# Reworking a minibinder on the helical face of an HPt domain

The target is an HPt domain-containing protein from Streptomyces acidiscabies, possibly one domain of a longer chain. The binder covers a face built mostly from target helices, with a short loop at one edge. This face is rich in acidic side chains, broken up by histidines, a glutamine, small residues and one exposed phenylalanine. HPt domains typically relay phosphoryl groups in bacterial signalling.

All structures and all binding outcomes described here were computed; nothing was measured in the laboratory.

Target sequence: MYGSMPTPECRVLADGLANARPQDFAERFRQAVTDDFGAVAQLHQLLEAASEWCRAHGDRGSAAELDAVAGRLTDLGEELHLVGDRVQAALARSLTDANGAGPAPALPPPSSPAVTAVAHRSR

Starting binder, a 69-residue minibinder: MRRVSPEEAERRARRYERRARREGLSRNDAFHLAYIVRIAFRRGLSPEEAEERFLQGLERLKREQRRAQ

A model of the two together, with the target as the first chain:
Amino acid sequence: MYGSMPTPECRVLADGLANARPQDFAERFRQAVTDDFGAVAQLHQLLEAASEWCRAHGDRGSAAELDAVAGRLTDLGEELHLVGDRVQAALARSLTDANGAGPAPALPPPSSPAVTAVAHRSR
Amino acid sequence: MRRVSPEEAERRARRYERRARREGLSRNDAFHLAYIVRIAFRRGLSPEEAEERFLQGLERLKREQRRAQ
Repeated sequence: MYGSMPTPECRVLADGLANARPQDFAERFRQAVTDDFGAVAQLHQLLEAASEWCRAHGDRGSAAELDAVAGRLTDLGEELHLVGDRVQAALARSLTDANGAGPAPALPPPSSPAVTAVAHRSR
Repeated sequence: MRRVSPEEAERRARRYERRARREGLSRNDAFHLAYIVRIAFRRGLSPEEAEERFLQGLERLKREQRRAQ
């Protein structure tokens, strides 16, 4: 009963990411991957539970190995947050560039050439 | 940017883990909240932001625990 929500399969979540519109991708990535209850956090929880089980049954060596893997997963979790932030920032720039003349509240005359040179993308 | 060392983040997360256990969460759920806090400190979020994430997660998990029991 605990956690009895209809949990989507990883395949469904991955499909949702692959098919996301550009404006939706960063949020879907955050929800699926880096969220406090997303995939990385859940895997980390499983590793810690497994480590605790090993320790409780006298297998301190395996527990230490699982702790080390959980530590590396924490590093990856931090890196995945950075990737998410960069995706969000890149999207924000792309939307601003696409709307260069912008539907700002006022439409002042352009005082400089349109900055549509996207030859240098921030990736 | 107030990133703390991995060792300091671990020590803070352990304190939050013990706090979650005192709040009545299972060991497994306390591990989860500790991870949330650890990541927050590794990312350089303020202590206030880390506390907020902890409290939001704590409230959610306590509610789910009561429904399951």

In the modelled starting complex, helix 2 of the binder did most of the work. Binder N28 and H32 met target Q45, and H32 also reached the target loop at D36 and F37. Binder Y35 sat against target A41, H44 and T74. Further along, binder R42 paired with target D75 and E78, and binder R43 met target H81. Helix 3 added R53, paired with target D36, and R60 and L61, both against target F37. At the margins, binder R3 paired with target E78, R27 with target E52, and E64 and A68 touched target Y2.

Each step below tested one or two mutations on the incumbent, the best design so far. The starting binder was the first incumbent.

## Step 1: L61P

L61, on helix 3 of the binder, rested against target F37. The mutation put a proline there. The variant was inferior by the score, and the incumbent stayed. P61 had no lasting contact with the target, and the whole binder settled differently: F54 and L58 now met F37, and R43 paired with target D85, while N28 lost its backbone hydrogen bond to Q45, I36 left F37 and I39 left T74. Proline fits poorly inside a helix, which may be why the pose moved.

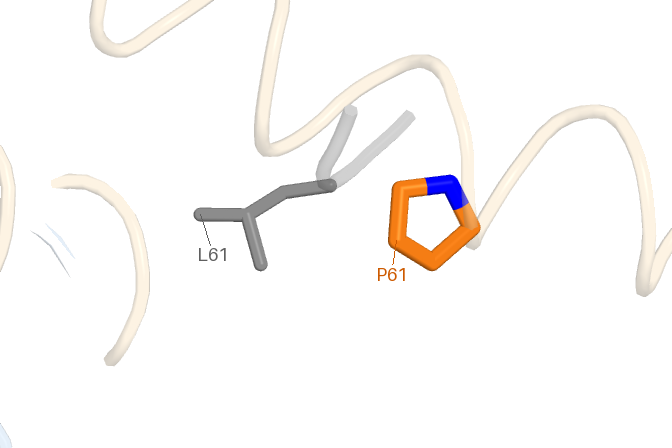
Close-up of L61P, with the old binder laid onto the new pose, the old side chain in gray and the new one in orange; target residues would be blue, but none is close enough to be drawn. Throughout, dashed lines are the polar contacts of just the one model drawn; a bond that most other predictions lack is treated as absent in the text.

## Step 2: Y35Q and R60I

Two mutations came together. Y35, on helix 2, touched target A41, H44 and T74; R60, on helix 3, lay against target F37. The pair was predicted to be severely damaging, so the incumbent stayed. The model gave no trustworthy placement for this variant, so its contacts cannot be compared. Glutamine lacks tyrosine's aromatic ring and isoleucine lacks arginine's charge; either loss could matter, and this step cannot separate them.

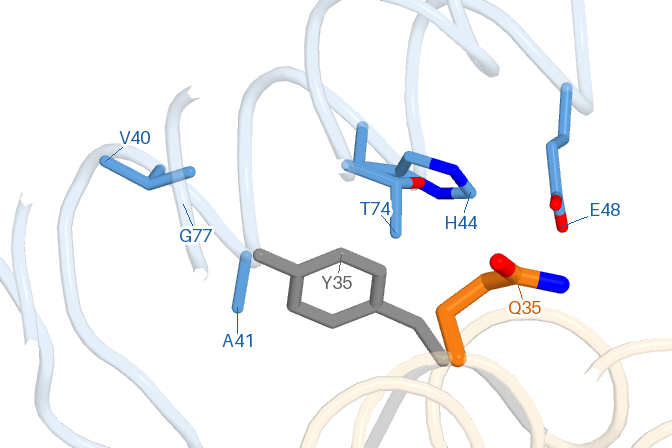
Close-up of Y35Q, with the variant laid onto the earlier design's pose, near target residues V40, A41, H44, E48, T74 and G77.

## Step 3: R38K

R38, on helix 2, lay against target T74. Lysine keeps the positive charge on a slimmer side chain. The variant was more likely to bind, by the model, and became the incumbent. K38 stayed against T74 and gained a hydrogen bond to target H44. Nearby, H32 lost its hydrogen bond to Q45 and Y35 lost touch with T74. The smaller charged group may simply have suited this spot better.

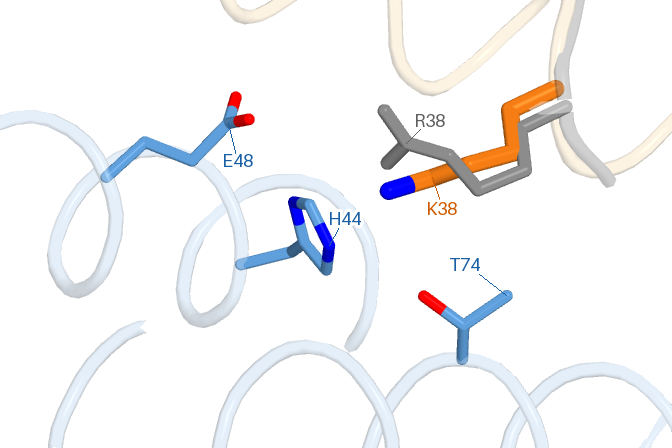
Close-up of R38K, with target residues H44, E48 and T74.

## Step 4: R67M

R67, near the end of helix 3, had no lasting contact with the target in the incumbent, which now carried K38. With methionine there, computed binding was essentially unchanged, and the incumbent stayed. M67 came only loosely near target G3 and S4, while I39 lost its contact with T74. A position this far out on the rim probably had little influence either way.

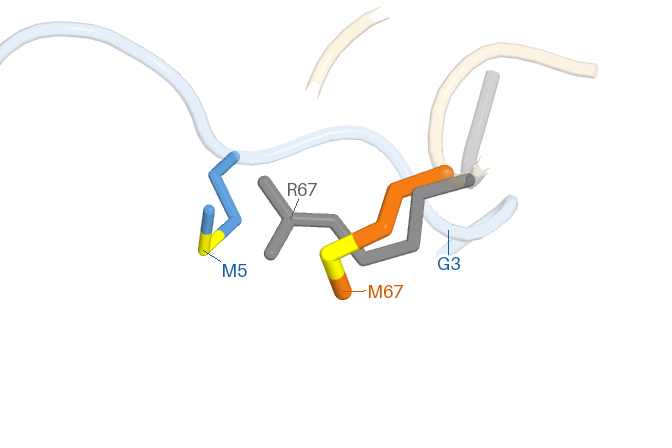
Close-up of R67M, with target residues G3 and M5.

## Step 5: H32F

H32, in the middle of helix 2, used its side chain to hydrogen-bond to the backbone of target D36, and it also touched target F37 and Q45. Phenylalanine keeps an aromatic ring there. Computed binding went down sharply, and the incumbent stayed. No dependable pose came out, so the new contacts are unknown. Phenylalanine's side chain cannot hydrogen-bond, so losing the link to D36 is a likely part of the cost.

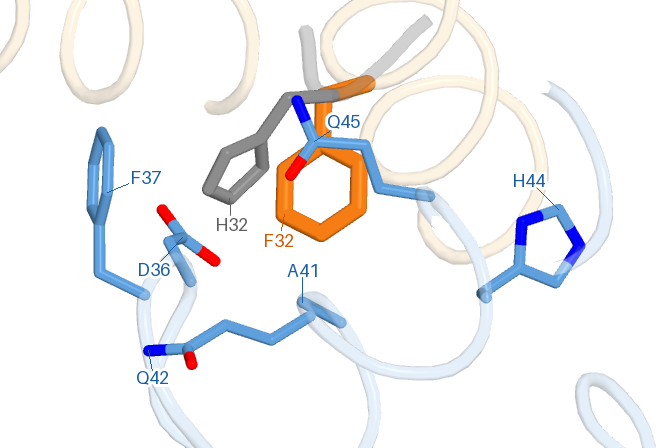
Close-up of H32F, with the variant laid onto the earlier design's pose, near target residues D36, F37, A41, Q42, H44 and Q45.

## Step 6: R43Y

R43, toward the end of helix 2, lay against target H81. The mutation replaced it with tyrosine. By the model, the variant was far less likely to bind, and the incumbent stayed. Yet Y43 looked busy: it hydrogen-bonded to the backbone of H81 and to D85, and touched H81 and L82. Y35 also regained T74, and F54 took over from R60 against F37. These contacts do not explain the result, though losing a positive charge on an acidic face may have contributed.

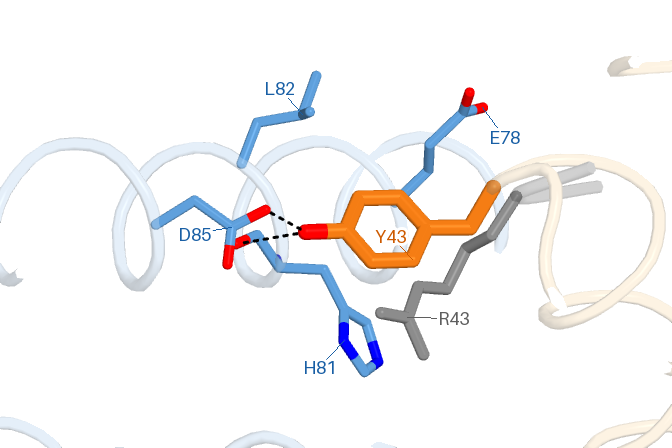
Close-up of R43Y, with target residues E78, H81, L82 and D85.

## Step 7: R53Y

R53, on helix 3, formed a salt bridge with target D36. Tyrosine replaced it. The variant was inferior by the score, leaving the incumbent in place. Y53 still lay against D36, but the binder as a whole had shifted on the target. Tyrosine is neutral, so it could touch the aspartate without pairing with its charge, which is a plausible reason for the loss.

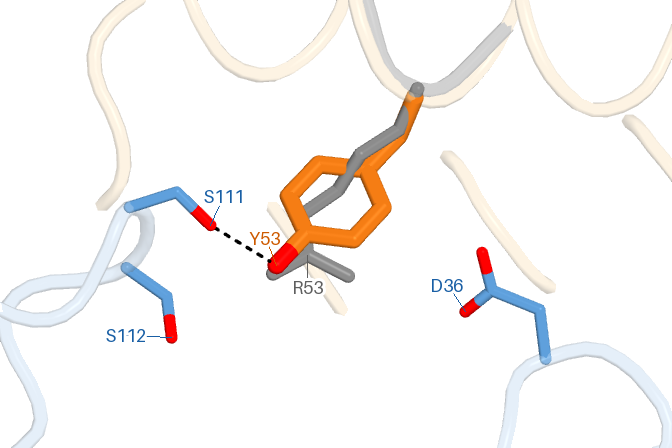
Close-up of R53Y, with the old binder laid onto the new pose, near target residues D36, S111 and S112.

## Step 8: R42F

R42, on helix 2, touched target T74 and formed salt bridges with target D75 and E78. Phenylalanine took its place. The mutation was predicted to be severely damaging, and the incumbent stayed. F42 lay against E78 and L82. Around it, N28 lost its backbone hydrogen bond to Q45, I39 moved from T74 to H81, Y35 regained T74, and F54 replaced R60 against F37. An uncharged ring could not replace two charge pairs, which probably outweighed the new contacts.

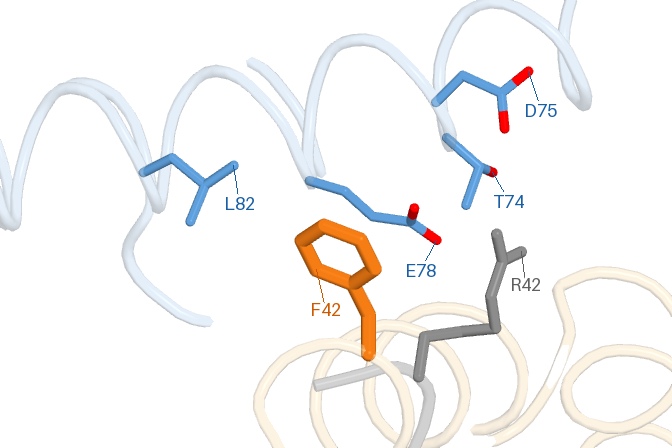
Close-up of R42F, with target residues T74, D75, E78 and L82.

## Step 9: L61W

L61 was tested again, this time with tryptophan in place of the leucine that touched target F37. Computed binding went down, and the incumbent stayed. W61 kept no lasting contact with the target, and I39 also came away from T74. Tryptophan is much larger than leucine, so it may not have fitted in the space beside F37.

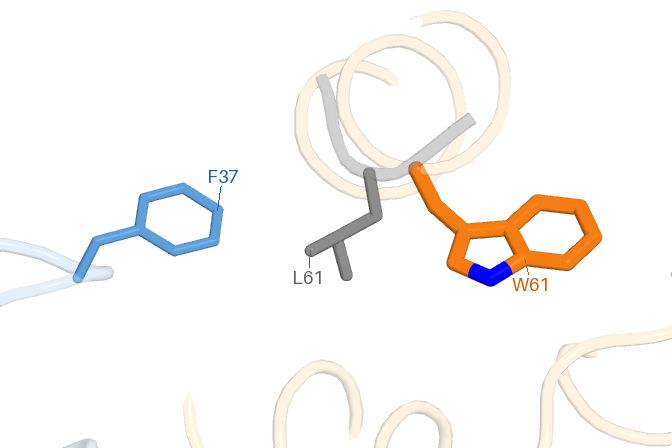
Close-up of L61W, with target residue F37.

## Step 10: F31A

F31, on helix 2, lay against target E48 and E52. Alanine removed nearly all of that side chain. The mutation was predicted to be advantageous, and the variant became the incumbent. A31 only grazed E48. Its neighbours did more: D29 hydrogen-bonded to Q45, and H32 gained a hydrogen bond to Q45 and a contact with A41. A large greasy ring facing two acidic residues was probably a poor match, so little was lost with it.

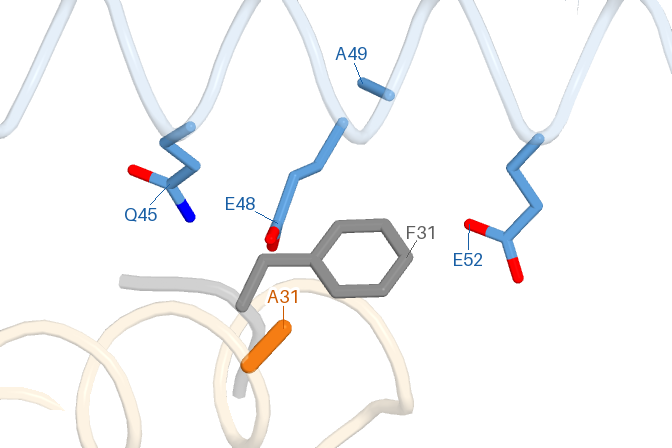
Close-up of F31A, with target residues Q45, E48, A49 and E52.

## Step 11: R43S

R43 was changed again, now in the incumbent with A31, where it hydrogen-bonded to target H81 and lay against it. Serine is much shorter and uncharged. The variant was far inferior by the score, and the incumbent stayed. S43 lost H81 altogether and only just reached E78. Its small size probably left it unable to span the gap that arginine had filled.

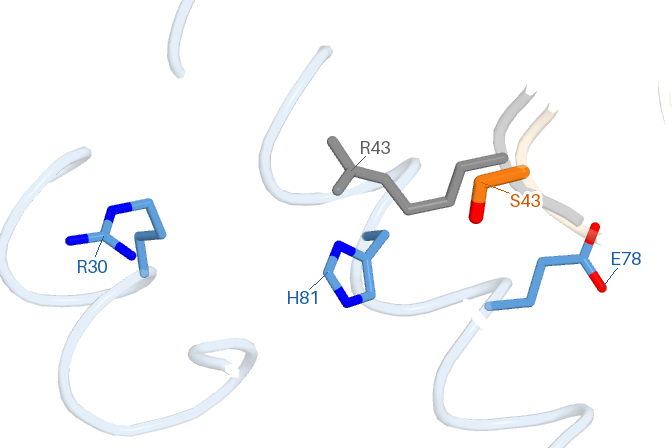
Close-up of R43S, with target residues R30, E78 and H81.

## Step 12: D29S and A31N

Two neighbouring positions on helix 2 changed together. D29 hydrogen-bonded to target Q45, and A31 skimmed target E48. The pair was predicted to be tolerated, with no real change, so the incumbent stayed. S29 had no lasting contact, and N31 made only light ones with Q45 and E48. N28 also left Q45, and H32 left A41. Contacts near Q45 were lost at no visible cost, so the polar link from D29 may have been worth little.

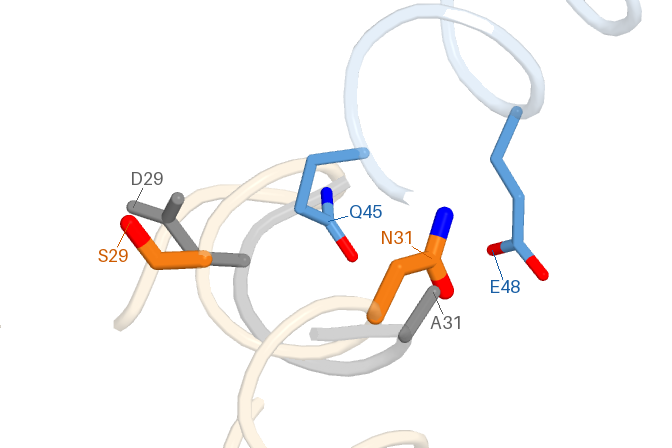
Close-up of D29S and A31N, with target residues Q45 and E48.

## Step 13: N28A and Y35T

N28 lay against target Q45, and Y35 against target A41, H44 and T74. Both became smaller. Computed binding went down sharply, and the incumbent stayed. A28 made a backbone hydrogen bond to Q45, but T35 kept only H44. The binder shifted, K38 paired with target E48, D29 lost its hydrogen bond to Q45, and H32 left A41. Threonine has no aromatic ring to cover what tyrosine covered, a likely factor, although the step does not isolate it.

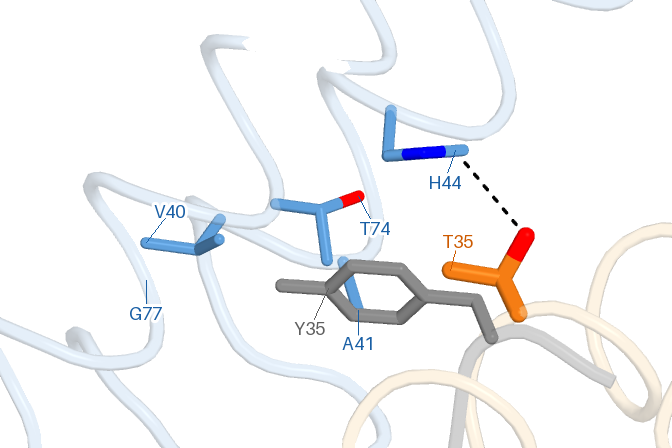
Close-up of Y35T, with target residues V40, A41, H44, T74 and G77.

## Step 14: N28M and I39M

This step put methionine at two positions on helix 2. N28 lay against target Q45, while I39 made only light contact with target T74, G77, E78 and H81. The double variant was superior by the score and became the incumbent. M28 made a backbone hydrogen bond to Q45 and laid its side chain against E48 and A49. M39 now pressed firmly on all four of its neighbours. H32 exchanged its side-chain hydrogen bond to Q45 for a backbone one and left A41, and D29 lost its bond to Q45. Methionine's long, flexible, hydrophobic side chain may explain the fuller contact, but the credit cannot be divided between the two mutations.

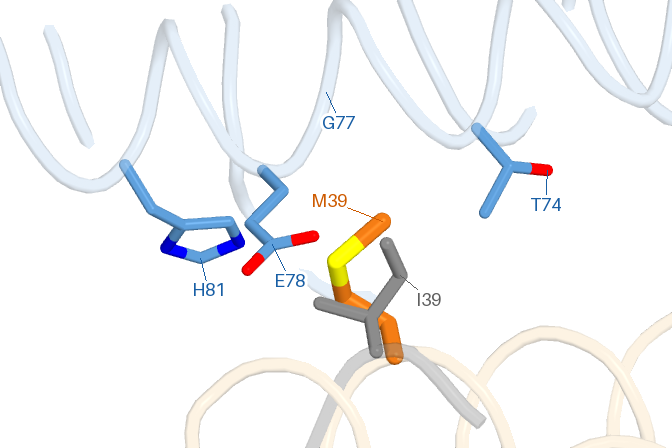
Close-up of I39M, with target residues T74, G77, E78 and H81.

## Step 15: G57M

G57, on helix 3, passed close to target F37 with little real contact. Methionine added a long side chain. By the model, the variant was far less likely to bind, and the incumbent stayed. M57 did lie against D36 and F37, but I36 and L61 both lost F37. The added bulk probably crowded a place where only glycine left enough room.

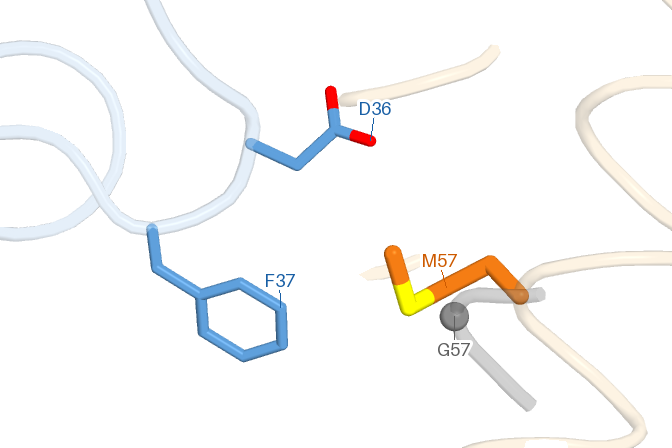
Close-up of G57M, with target residues D36 and F37.

## Step 16: R60H

R60, on helix 3, lay against target F37. The mutation to histidine was predicted to be damaging, and the incumbent stayed. H60 still touched F37, so the contacts do not explain the drop. Histidine is shorter than arginine and less reliably charged, which may matter here.

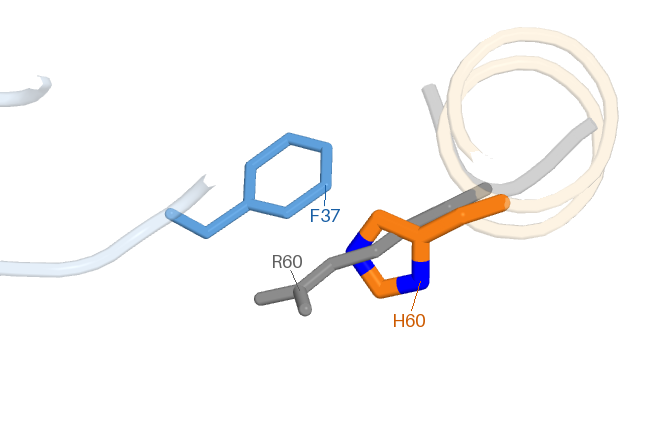
Close-up of R60H, with target residue F37.

## Step 17: R3Y

R3, in the loop before the first helix, formed a salt bridge with target E78. With tyrosine there, computed binding held level, and the incumbent stayed. Y3 had no lasting contact with the target. Binder R42 also pairs with E78, so the charge from R3 may have been largely redundant.

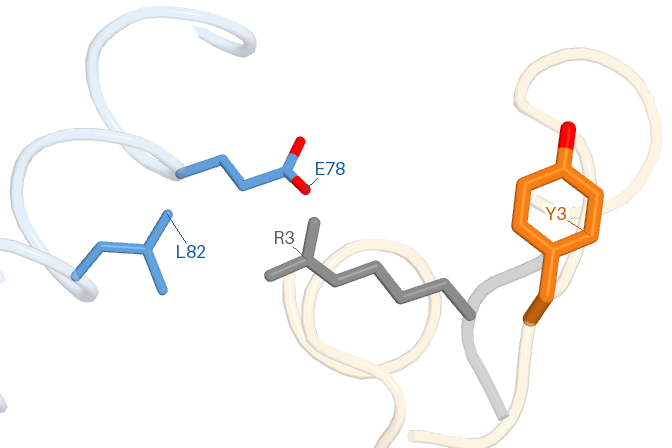
Close-up of R3Y, with target residues E78 and L82.

## Step 18: M28F and R53L

M28 made its backbone hydrogen bond to target Q45 and lay against E48 and A49; R53 formed its salt bridge with target D36. Both were replaced by other hydrophobic residues. The pair was far inferior by the score, and the incumbent stayed. F28 kept the backbone bond and touched A49 and E52, but no longer E48. L53 hardly met D36. Losing the charge pair with D36 is a likely contributor, while the share due to F28 is unknown.

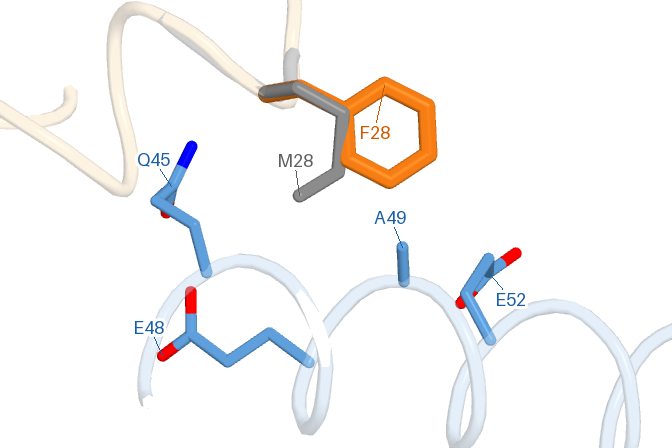
Close-up of M28F, with target residues Q45, E48, A49 and E52.

## Step 19: M39K and R43K

M39 pressed on target T74, G77, E78 and H81, and R43 hydrogen-bonded to H81 and lay against it. Both became lysine. Together they were predicted to be severely damaging, and the incumbent stayed. K39 turned to the target loop, hydrogen-bonding to the backbone of T34 and pairing with D36, and gave up all four of M39's contacts. K43 only brushed H81. R3 lost its pairing with E78, and H32 its backbone bond to Q45. Trading hydrophobic cover for charge at position 39 may have been costly, but the two mutations cannot be separated.

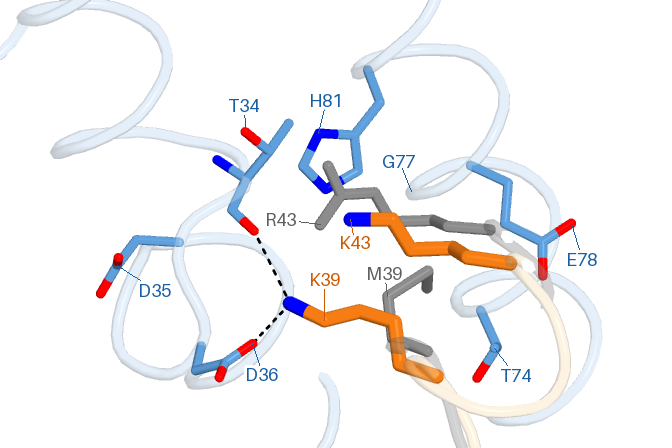
Close-up of M39K and R43K, with target residues T34, D35, D36, T74, G77, E78 and H81.

## The best design

The design from step 14 was the best overall. It carries N28M, F31A, R38K and I39M, and its predicted binding is far better than that of the starting binder. The model is confident in its interface.

Final binder sequence: MRRVSPEEAERRARRYERRARREGLSRMDAAHLAYIVKMAFRRGLSPEEAEERFLQGLERLKREQRRAQ

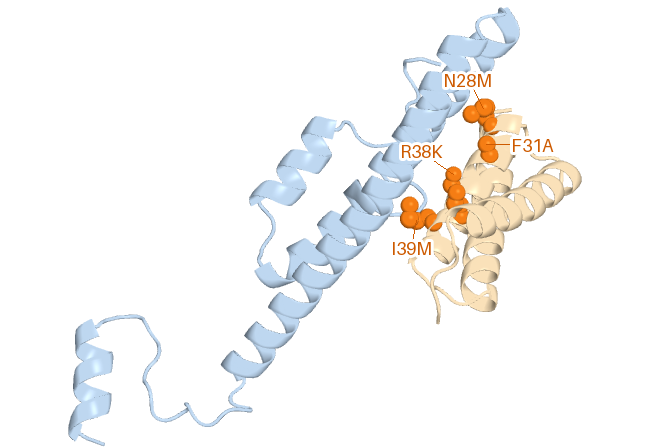
The whole final complex, with the target in pale blue, the binder in pale orange, and the side chains that differ from the start as orange spheres.

## What this target wants from a binder

The predictions favor a helix 2 that combines positive charge, hydrogen bonding and flexible hydrophobic cover. R42 is best left as arginine, facing target D75 and E78. R43 beside H81 also looks important: tyrosine and serine each failed badly alone, and lysine failed in a pair, so positive charge alone may not be enough. H32 should keep a side chain that can hydrogen-bond to the loop at D36. Y35 probably needs its aromatic ring against A41 and H44, though both of its replacements were tested alongside another mutation.

Methionine is favored at 28 and 39, where it covers E48 and A49 on one side and T74, G77, E78 and H81 on the other, but only as a pair. Lysine is preferred to arginine at 38; its contact with T74 lasted into the final model, while its hydrogen bond to H44 did not. At 31, a small residue is expected to serve better than a large aromatic one facing E48 and E52.

On helix 3, the predictions favor arginine at 53 to pair with D36, arginine at 60 and leucine at 61 against F37, and glycine at 57, where added bulk was harmful. Positions 3 and 67 tolerated change and seem freer for other uses. Above all, avoid giving up positive charge opposite the acidic residues, and do not assume that more contacts mean better binding: several variants gained contacts and were still predicted to bind worse.